A nanobody against a staphylococcal class D beta-lactamase

The nanobody covered a patch of the Staphylococcus class D beta-lactamase where a strand and its loops near the N-terminus meet the C-terminal helix and tail. The patch offered hydrophobic side chains, charged groups and exposed backbone. All structures and binding outcomes here were computed, and none has been tested experimentally.

Target: VMYSMKKDKYYIYNEKESRKRYSPDSTYKIYLAMFGLDRHIISDKNSRMSWNHKHYPFDAWNKEQDLNTAMQNSVNWYFERISNQIPKNYTAAQLKQLNYGNENLGSYKSYWMEDSLKISNLEQVIVFKNMMEQNNHFSKKAKNQLSSSLLIKKNEKYELYGKTGTGIVNGKYNNGWFVGYVITNHDKYYFSTHLSDEKASGENAKLINEKILKEMGVLNGQ

Starting nanobody: EVQLVESGGGLVQPGGSLRLSCAASGRTDGILVMGWFRQAPGKGRELVASIIGDNGLTYYPDSVEGRFTISRDNAKRMVYLQMNSLRAEDTAVYYCAALVLGRGATVKSYWGQGTQVTVSS

Computed backbone of the complex, before any changes:
């Protein structure tokens, strides 16, 4: 799914599949970061969290984090710590206001990681675009901090922002996401690419999305 | 597999117009992006237009913006390139291309054989 800000239009591949809801996995970290900023659990001046010395299988997780490093390395313990400081009723109100998928928080424990919370590919684009672009209670400063944490690549032709998500069910990759936006000299595009078949990883969703943007000429300035 | 066949090329005077057509056949349900590329002698292929979706999100490089228009007819499985205000530097072989989603999260580009456009007085 792709949205053009200049044209105010959505472009959908596989309309029926784009409306099916899946776990957002690590793409929900976009919203955990925004809620953490809104509640002042983290700020532009202080987003650091000390590592609790629990050994994780990824070296990048086994140290102090800030919002940028946690987002770039998808550091689960950082966002779980944010979630643990957010009351369930606050999250429920935010998801309702955002129209975030099924809005189902379940037991309110890691509900975004192959659990109760589900969202469609079309909803990922609508919700993210509306959260970032509409006048709402999220401050401009919070939106700028979130965008900084999502930056993937910047050059003279474009700025690419996004977050991958990968779900494993029964030992197989079957839920892959890449959600984000790209700013060019001519337009701003919000996008989400979702995979639900073999090799459905967030990395593969990102690769496919980048190829689409390239074939459209967005990444090359052509 | 997707097969692409271009038509509508030819000789035209500067300032003239041509309309290129691309017929898509085969397994077209996986097509993500359709586009037109051109290749002048001794140069690489360059994108001149792309289109995604039924109502068409389009992109054009500065060299053709305002002169070229891509459109599609999904019922006929056709993609068109309307080329107006043609210049000598538009002389090239024009290729239709499709980016297609395959099984196992793979993507593959398919190309037509090309149609010659010559702009000469």
């Amino acid at each position: 799914v792709m949205y053009s800000m200049k044209k105010d239009k959505y472009y959908i591949y596989n309309e029926k599949e784009s409306r099916k809801r899946y776990s957002p996995d690590s793409t929900y970290k976009i919203y955990l970061a925004m809620f953490g900023l809104d509640r002042h659990i983290i700020s532009d001046k202080n987003s650091r969290m000390s590592w609790n010395h629990k050994h994780y299988p990824f070296d990048a997780w086994n140290k102090e984090q800030d919002l940028n490093t946690a987002m770039q390395n998808s550091v689960n313990w950082y966002f779980e710590r944010i979630s643990n400081q957010i009351p369930k009723n606050y999250t429920a109100a935010q998801l309702k206001q955002l129209n975030y998928g099924n809005e189902n928080l379940g037991s309110y424990k890691s509900y975004w990681m192959e659990d109760s919370l589900k969202i469609s590919n079309l909803e990922q684009v609508i919700v993210f675009k509306n959260m970032m672009e509409q006048n709402n209670h999220f401050s401009k400063k919070a939106k700028n901090q979130l965008s900084s944490s999502l930056l993937i690549k910047k050059n003279e032709k474009y700025e690419l922002y996004g977050k991958t998500g990968t779900g494993i069910v029964n030992g197989k990759y079957n839920n892959g996401w890449f959600v984000g936006y790209v700013i060019t000299n001519h337009d701003k595009y919000y996008f989400s690419t979702h995979l639900s078949d073999e090799k459905a990883s967030g990395e593969n969703a990102k690769l496919i999305n980048e190829k689409i943007l390239k074939e459209m000429g967005v990444l090359n300035g052509q | 597999e997707v097969q692409l066949v271009e038509s509508g090329g030819g000789l035209v005077q500067p300032g003239g117009s041509l309309r290129l057509s691309c017929a898509a056949s085969g397994r077209t349900d996986g097509i993500l992006v359709m586009g037109w590329f051109r290749q002048a002698p001794g140069k690489g292929r360059e994108l001149v237009a792309s289109i995604i979706g039924d109502n068409g999100l389009t992109y054009y490089p500065d060299s053709v913006e305002g002169r070229f228009t891509i459109s599609r007819d999904n019922a006929k499985r056709m993609v068109y390139l309307q080329m107006n205000s043609l210049r000598a530097e538009d002389t090239a072989v024009y290729y239709c291309a499709a980016l297609v989603l395959g099984r196992g999260a793979t993507v593959k580009s398919y190309w037509g054989q090309g149609t010659q456009v010559t702009v000469s007085s």

Residues are numbered sequentially along each chain, not by an antibody scheme. Each design was built on the best so far, called the incumbent, and compared with it. Mutations came in groups, so no outcome could be assigned to one alone.

Introducing G56S, T58I and S109Y gave much looser predicted binding. The binder's G56 had grazed target Y11, its T58 backbone had hydrogen-bonded to target K7, and its S109 had brushed target E215. The variant could not be placed reliably, leaving no new contacts to explain the loss. The starting design remained the incumbent.

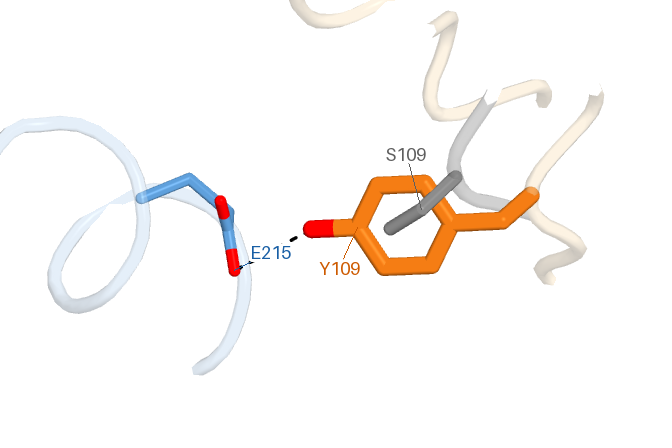
S109Y beside target E215, with the old side chain gray, the new one orange and the target's residues blue. Each close-up shows one of several predicted models, with close polar atoms joined by dashes; the text counts only contacts that most of the models share.

When L57H and T58Q were applied to CDR2, predicted binding went down. The binder's L57 had rested against target K7, Y11 and M216. Histidine kept Y11 and bonded to the target's Y10 backbone but left M216, while Q58 lost the backbone bond to K7. Binder S50 also let go of M216, suggesting that the new polar contact was poor compensation. Both mutations were dropped.

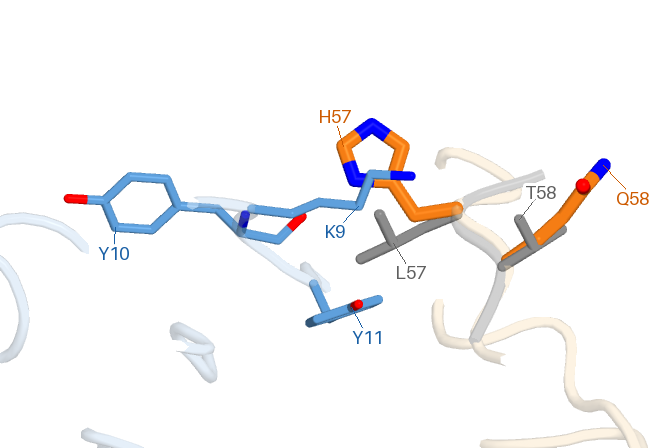
L57H and T58Q near target K9, Y10 and Y11, with the old binder laid onto the new pose.

The S50W and G104S substitutions sharply reduced predicted affinity and were discarded. The binder's S50 had touched target M216 and hydrogen-bonded to its backbone, whereas G104 had only skimmed target E198 and K199. No dependable pose emerged, but tryptophan plausibly could not fit where a small hydroxyl had served.

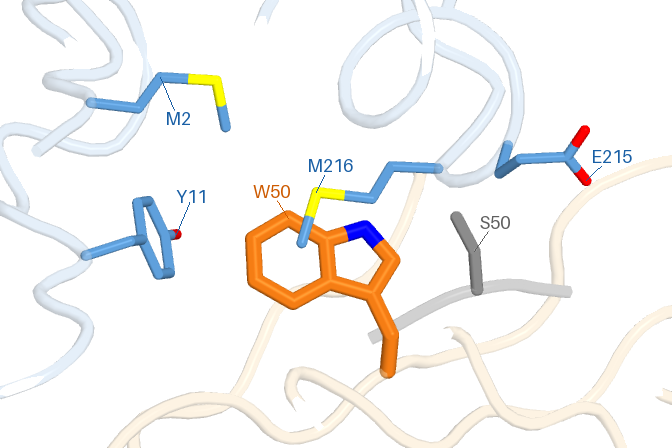
S50W with target M2, Y11, E215 and M216.

With A105L and S109A, the model gave looser binding, and the incumbent stood. In CDR3, A105 had lain lightly against target L195, E198, K199, N204 and I208, and S109 against target E215. Leucine may have crowded its site, though the variant's placement was too uncertain to tell.

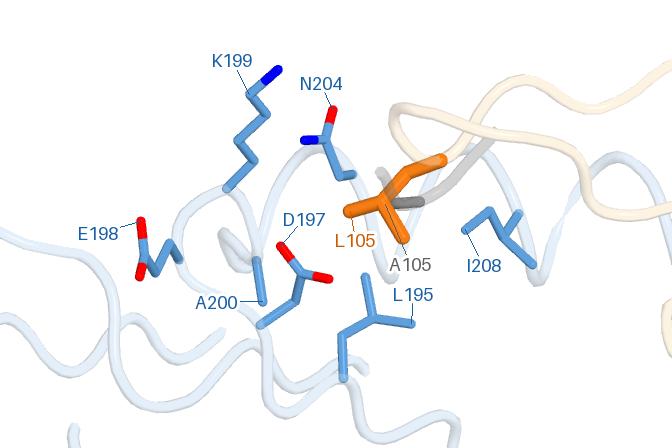
A105L among target L195, D197, E198, K199, A200, N204 and I208.

Applying I52H, N55Y and L99F made predicted binding fall steeply. The binder's I52 had contacted target M216, N55 had lain at the edge of target K9 and Y11, and L99 had sat against target K211, I212 and E215. Three new rings may have been too much to accommodate, but there was no trustworthy pose to check. None was kept.

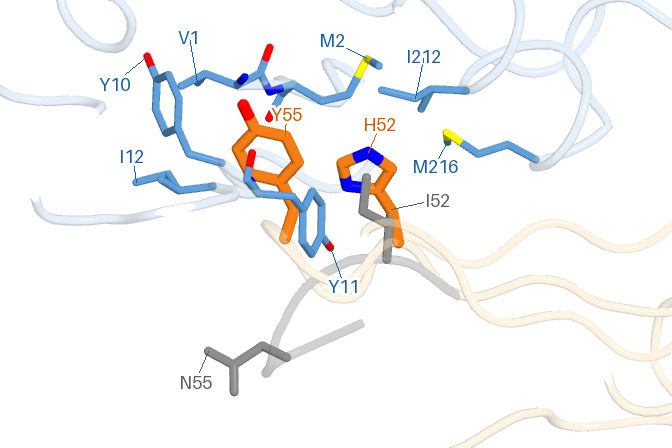
N55Y and I52H near target M2, Y11, I212 and M216, with the variant laid onto the earlier design's pose.

The D29S and Y59N substitutions enhanced predicted affinity. In CDR1, D29 had lacked a steady partner, whereas S29 made a backbone hydrogen bond to target Y13. In CDR2, Y59 had stretched along target M216, G217 and Q222. The shorter asparagine instead bonded to target Y189 and the M216 backbone, and framework D62 gained a bond to target H186. These polar contacts apparently outweighed the lost ring, and this design became the incumbent.

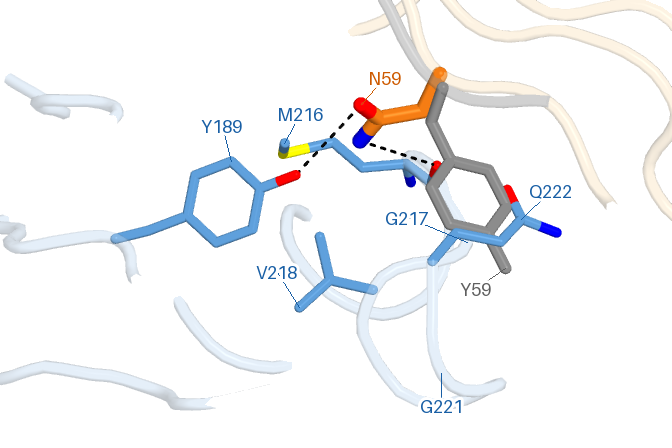
Y59N with target Y189, M216, G217 and Q222.

Introducing A105S and V107M loosened predicted binding. Binder residue 105 traded contact with target N204 for contact with L195 and hydrogen bonds to D197, while M107 met the same target I208 and K211 as valine had. Binder L57 lost target Y189, but other contacts were gained, so the decline had no clear explanation. Neither mutation was carried forward.

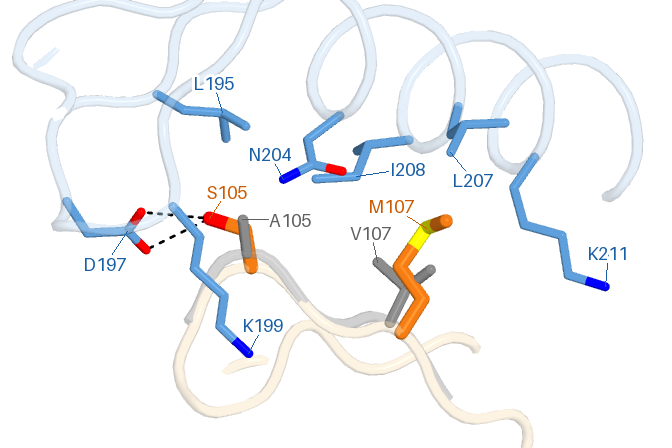
A105S and V107M with target L195, D197, N204, I208 and K211.

When L57I and S109V were applied, predicted binding dropped a long way. The incumbent's L57 had reached target K7, Y11 and Y189, but isoleucine reached only Y11. V109, like serine, just grazed target E215. The binder also lost the bonds from N59 to target Y189 and from D62 to target H186. Leucine's shape, beyond its hydrophobicity, seemed to matter, and the incumbent stayed.

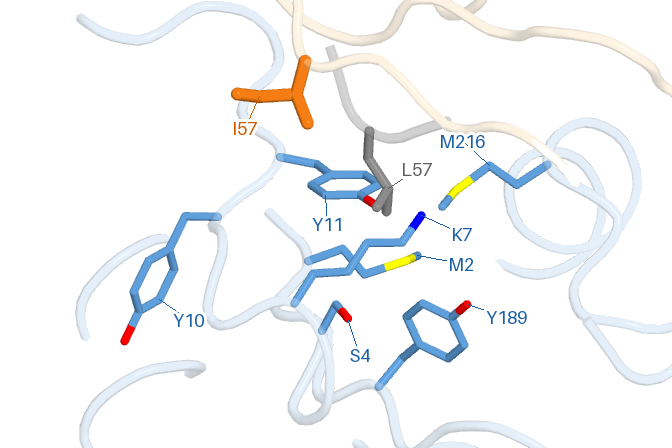
L57I with target K7, Y11, Y189 and M216.

Together, L32W, I52V and N55R greatly reduced predicted affinity. Binder W32 added target Y11 and I12 to leucine's partners, Y13 and I212. V52 kept target M216 but lost M2, and R55 exchanged a bond to the target's Y10 backbone for a salt bridge with E15. Backbone bonds from binder S29 to target Y13 and binder D54 to target I12 disappeared. The larger side chains may have displaced the loops, and the design was set aside.

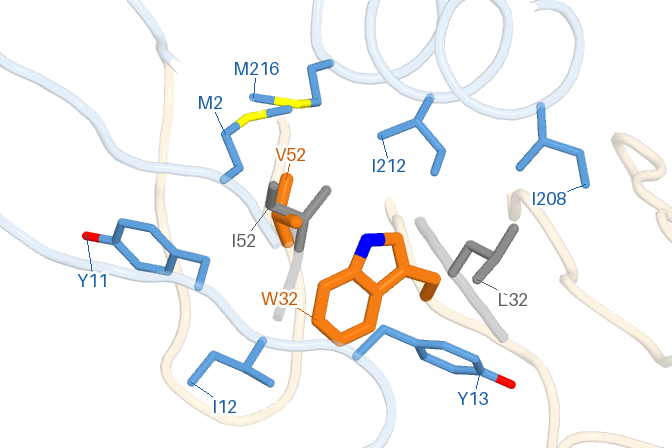
L32W and I52V with target M2, Y11, I12, Y13, I212 and M216.

With I52L and V107A, predicted binding tightened. Binder L52 retained isoleucine's contacts with target M2 and M216. A107 still touched target I208 and now made a backbone hydrogen bond to K211, while binder S109 gained a bond to target E215. Binder D54 no longer sat close to the like-charged target E15, although D62 lost target H186. The smaller alanine may have let CDR3 settle closer to the helix. This became the incumbent.

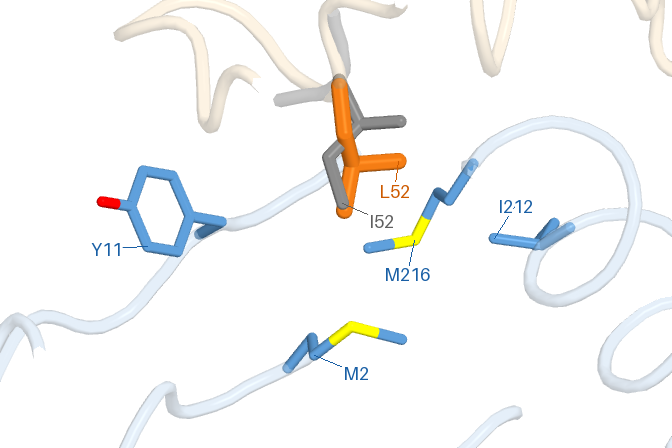
I52L with target M2, Y11, I212 and M216.

Applying L32I, G102L and S109T raised predicted binding. Binder I32 kept target Y13 and I212, and its neighbor V33 gained target M216. T109 preserved the hydrogen bond to target E215 and also nestled against it, consistent with threonine offering both a hydroxyl and a methyl group. Binder residue 102 had no lasting target contact before or after. All three mutations passed into the new incumbent.

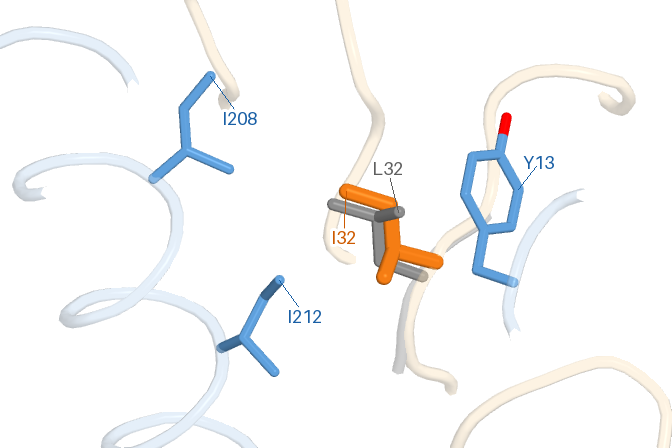
L32I with target Y13, I208 and I212.

The N59V and A107M substitutions reduced predicted affinity and were not retained. Binder V59 touched target M216 and Q222 but could not replace asparagine's hydrogen bond to the M216 backbone. M107 lay against target I208 and K211 without alanine's backbone bond, and binder T109 lost its bond to target E215. Trading hydrogen bonds for nonpolar contact appeared unfavorable here.

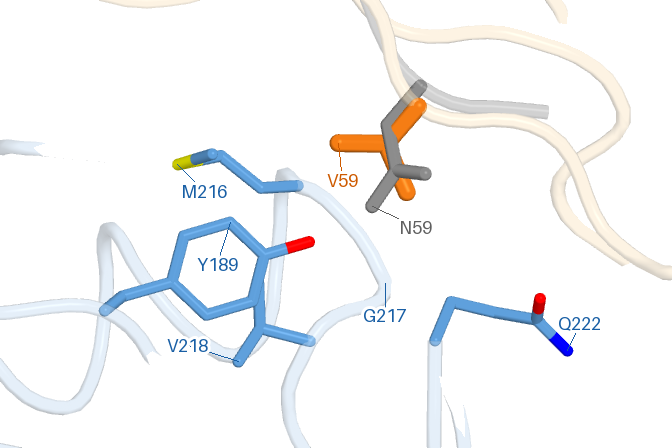
N59V with target Y189, M216, G217, V218 and Q222.

Introducing I32L and D54N left predicted binding about steady. Leucine at binder position 32 met the same target Y13 and I212. N54 kept the backbone pairing with target I12 and gave up a bond to the N14 backbone for bonds to I12 and E15. Nearby, binder L52 swapped target M2 for Y11, and N55 lost its bond to I12. Gains and losses seemed to cancel, so the incumbent held.

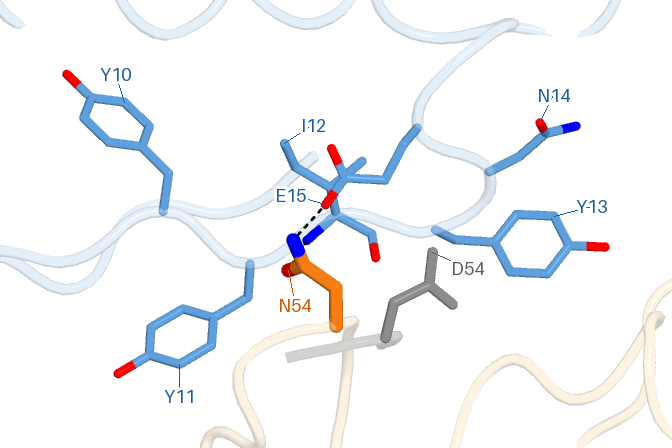
D54N with target I12, Y13, N14 and E15.

When L99E and R103H were applied to CDR3, predicted binding fell sharply. L99 had covered target K211, I212 and E215, while R103 had only brushed target D197. The model found no convincing arrangement for the variant, which was dropped. Glutamate would plausibly be costly beside hydrophobic I212 and acidic E215, even with K211 nearby.

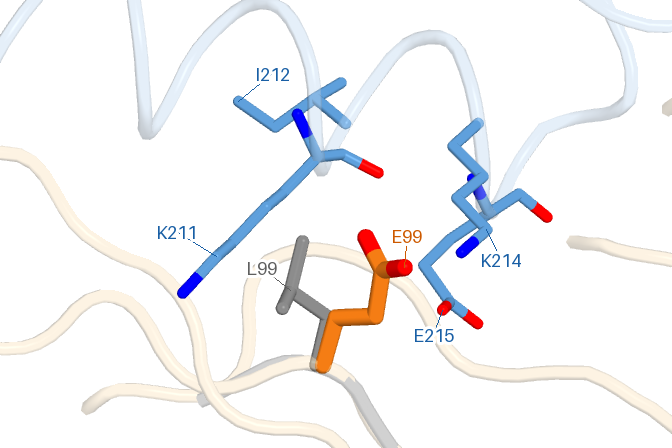
L99E near target K211, I212, K214 and E215, with the variant laid onto the earlier design's pose.

The combination of I32S, D54G and L57R greatly reduced predicted affinity and was discarded. Binder S32 kept target Y13 but lost I212, and G54 lost the bonds to the target's I12 and N14 backbone. R57 bonded to the target's Y10 backbone but abandoned M2, K7 and M216 and brought its positive charge close to K9. Binder S29 and T58 also lost their backbone bonds. Lost hydrophobic cover and charge repulsion probably both contributed.

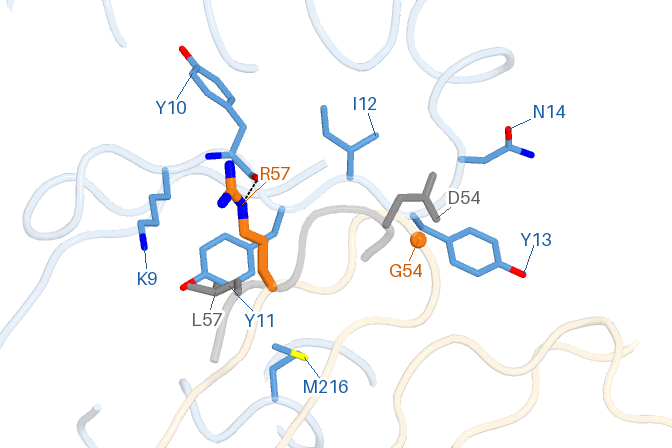
L57R and D54G with target K9, Y10, Y11, I12, N14 and M216.

The best design overall carried D29S, L32I, I52L, Y59N, G102L, V107A and S109T. It was predicted to bind far better than the start, with a confidently modelled interface.

Final nanobody: EVQLVESGGGLVQPGGSLRLSCAASGRTSGIIVMGWFRQAPGKGRELVASILGDNGLTNYPDSVEGRFTISRDNAKRMVYLQMNSLRAEDTAVYYCAALVLLRGATAKTYWGQGTQVTVSS

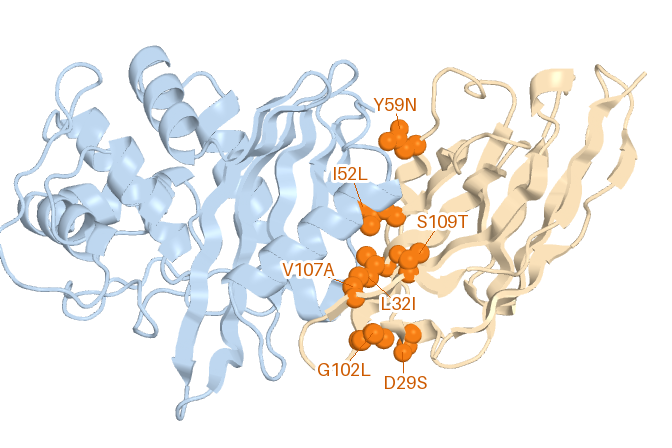
The whole final complex, with the target pale blue, the binder pale orange and side chains that differ from the start as orange spheres.

The predictions favored medium-sized aliphatic side chains over the target's hydrophobic patch. Binder V33, L47, L52 and L57 surrounded target M216, with L52 and L57 also reaching M2, while I32, V33 and L99 covered target I212. Leucine was favored at binder positions 52, 57 and 99, and either isoleucine or leucine served at 32.

Around that patch, the predictions favored compact hydrogen-bonding residues. Binder S50 and N59 held the target's M216 backbone, and D54 and N55 held its backbone between Y10 and N14, with asparagine also tolerated at 54. The backbones of binder S29 and T58 engaged target Y13 and K7. In CDR3, the preferred design had alanine at 105 and 107 and threonine at 109 facing target E215.

With the caution that no mutation was tested alone, the predictions argued against aromatic rings at binder positions 32, 50, 52, 55, 99 and 109, methionine at 107, and any of the tried replacements for L57. They also disfavored placing positive charge beside target K9 or negative charge against target I212 and E215.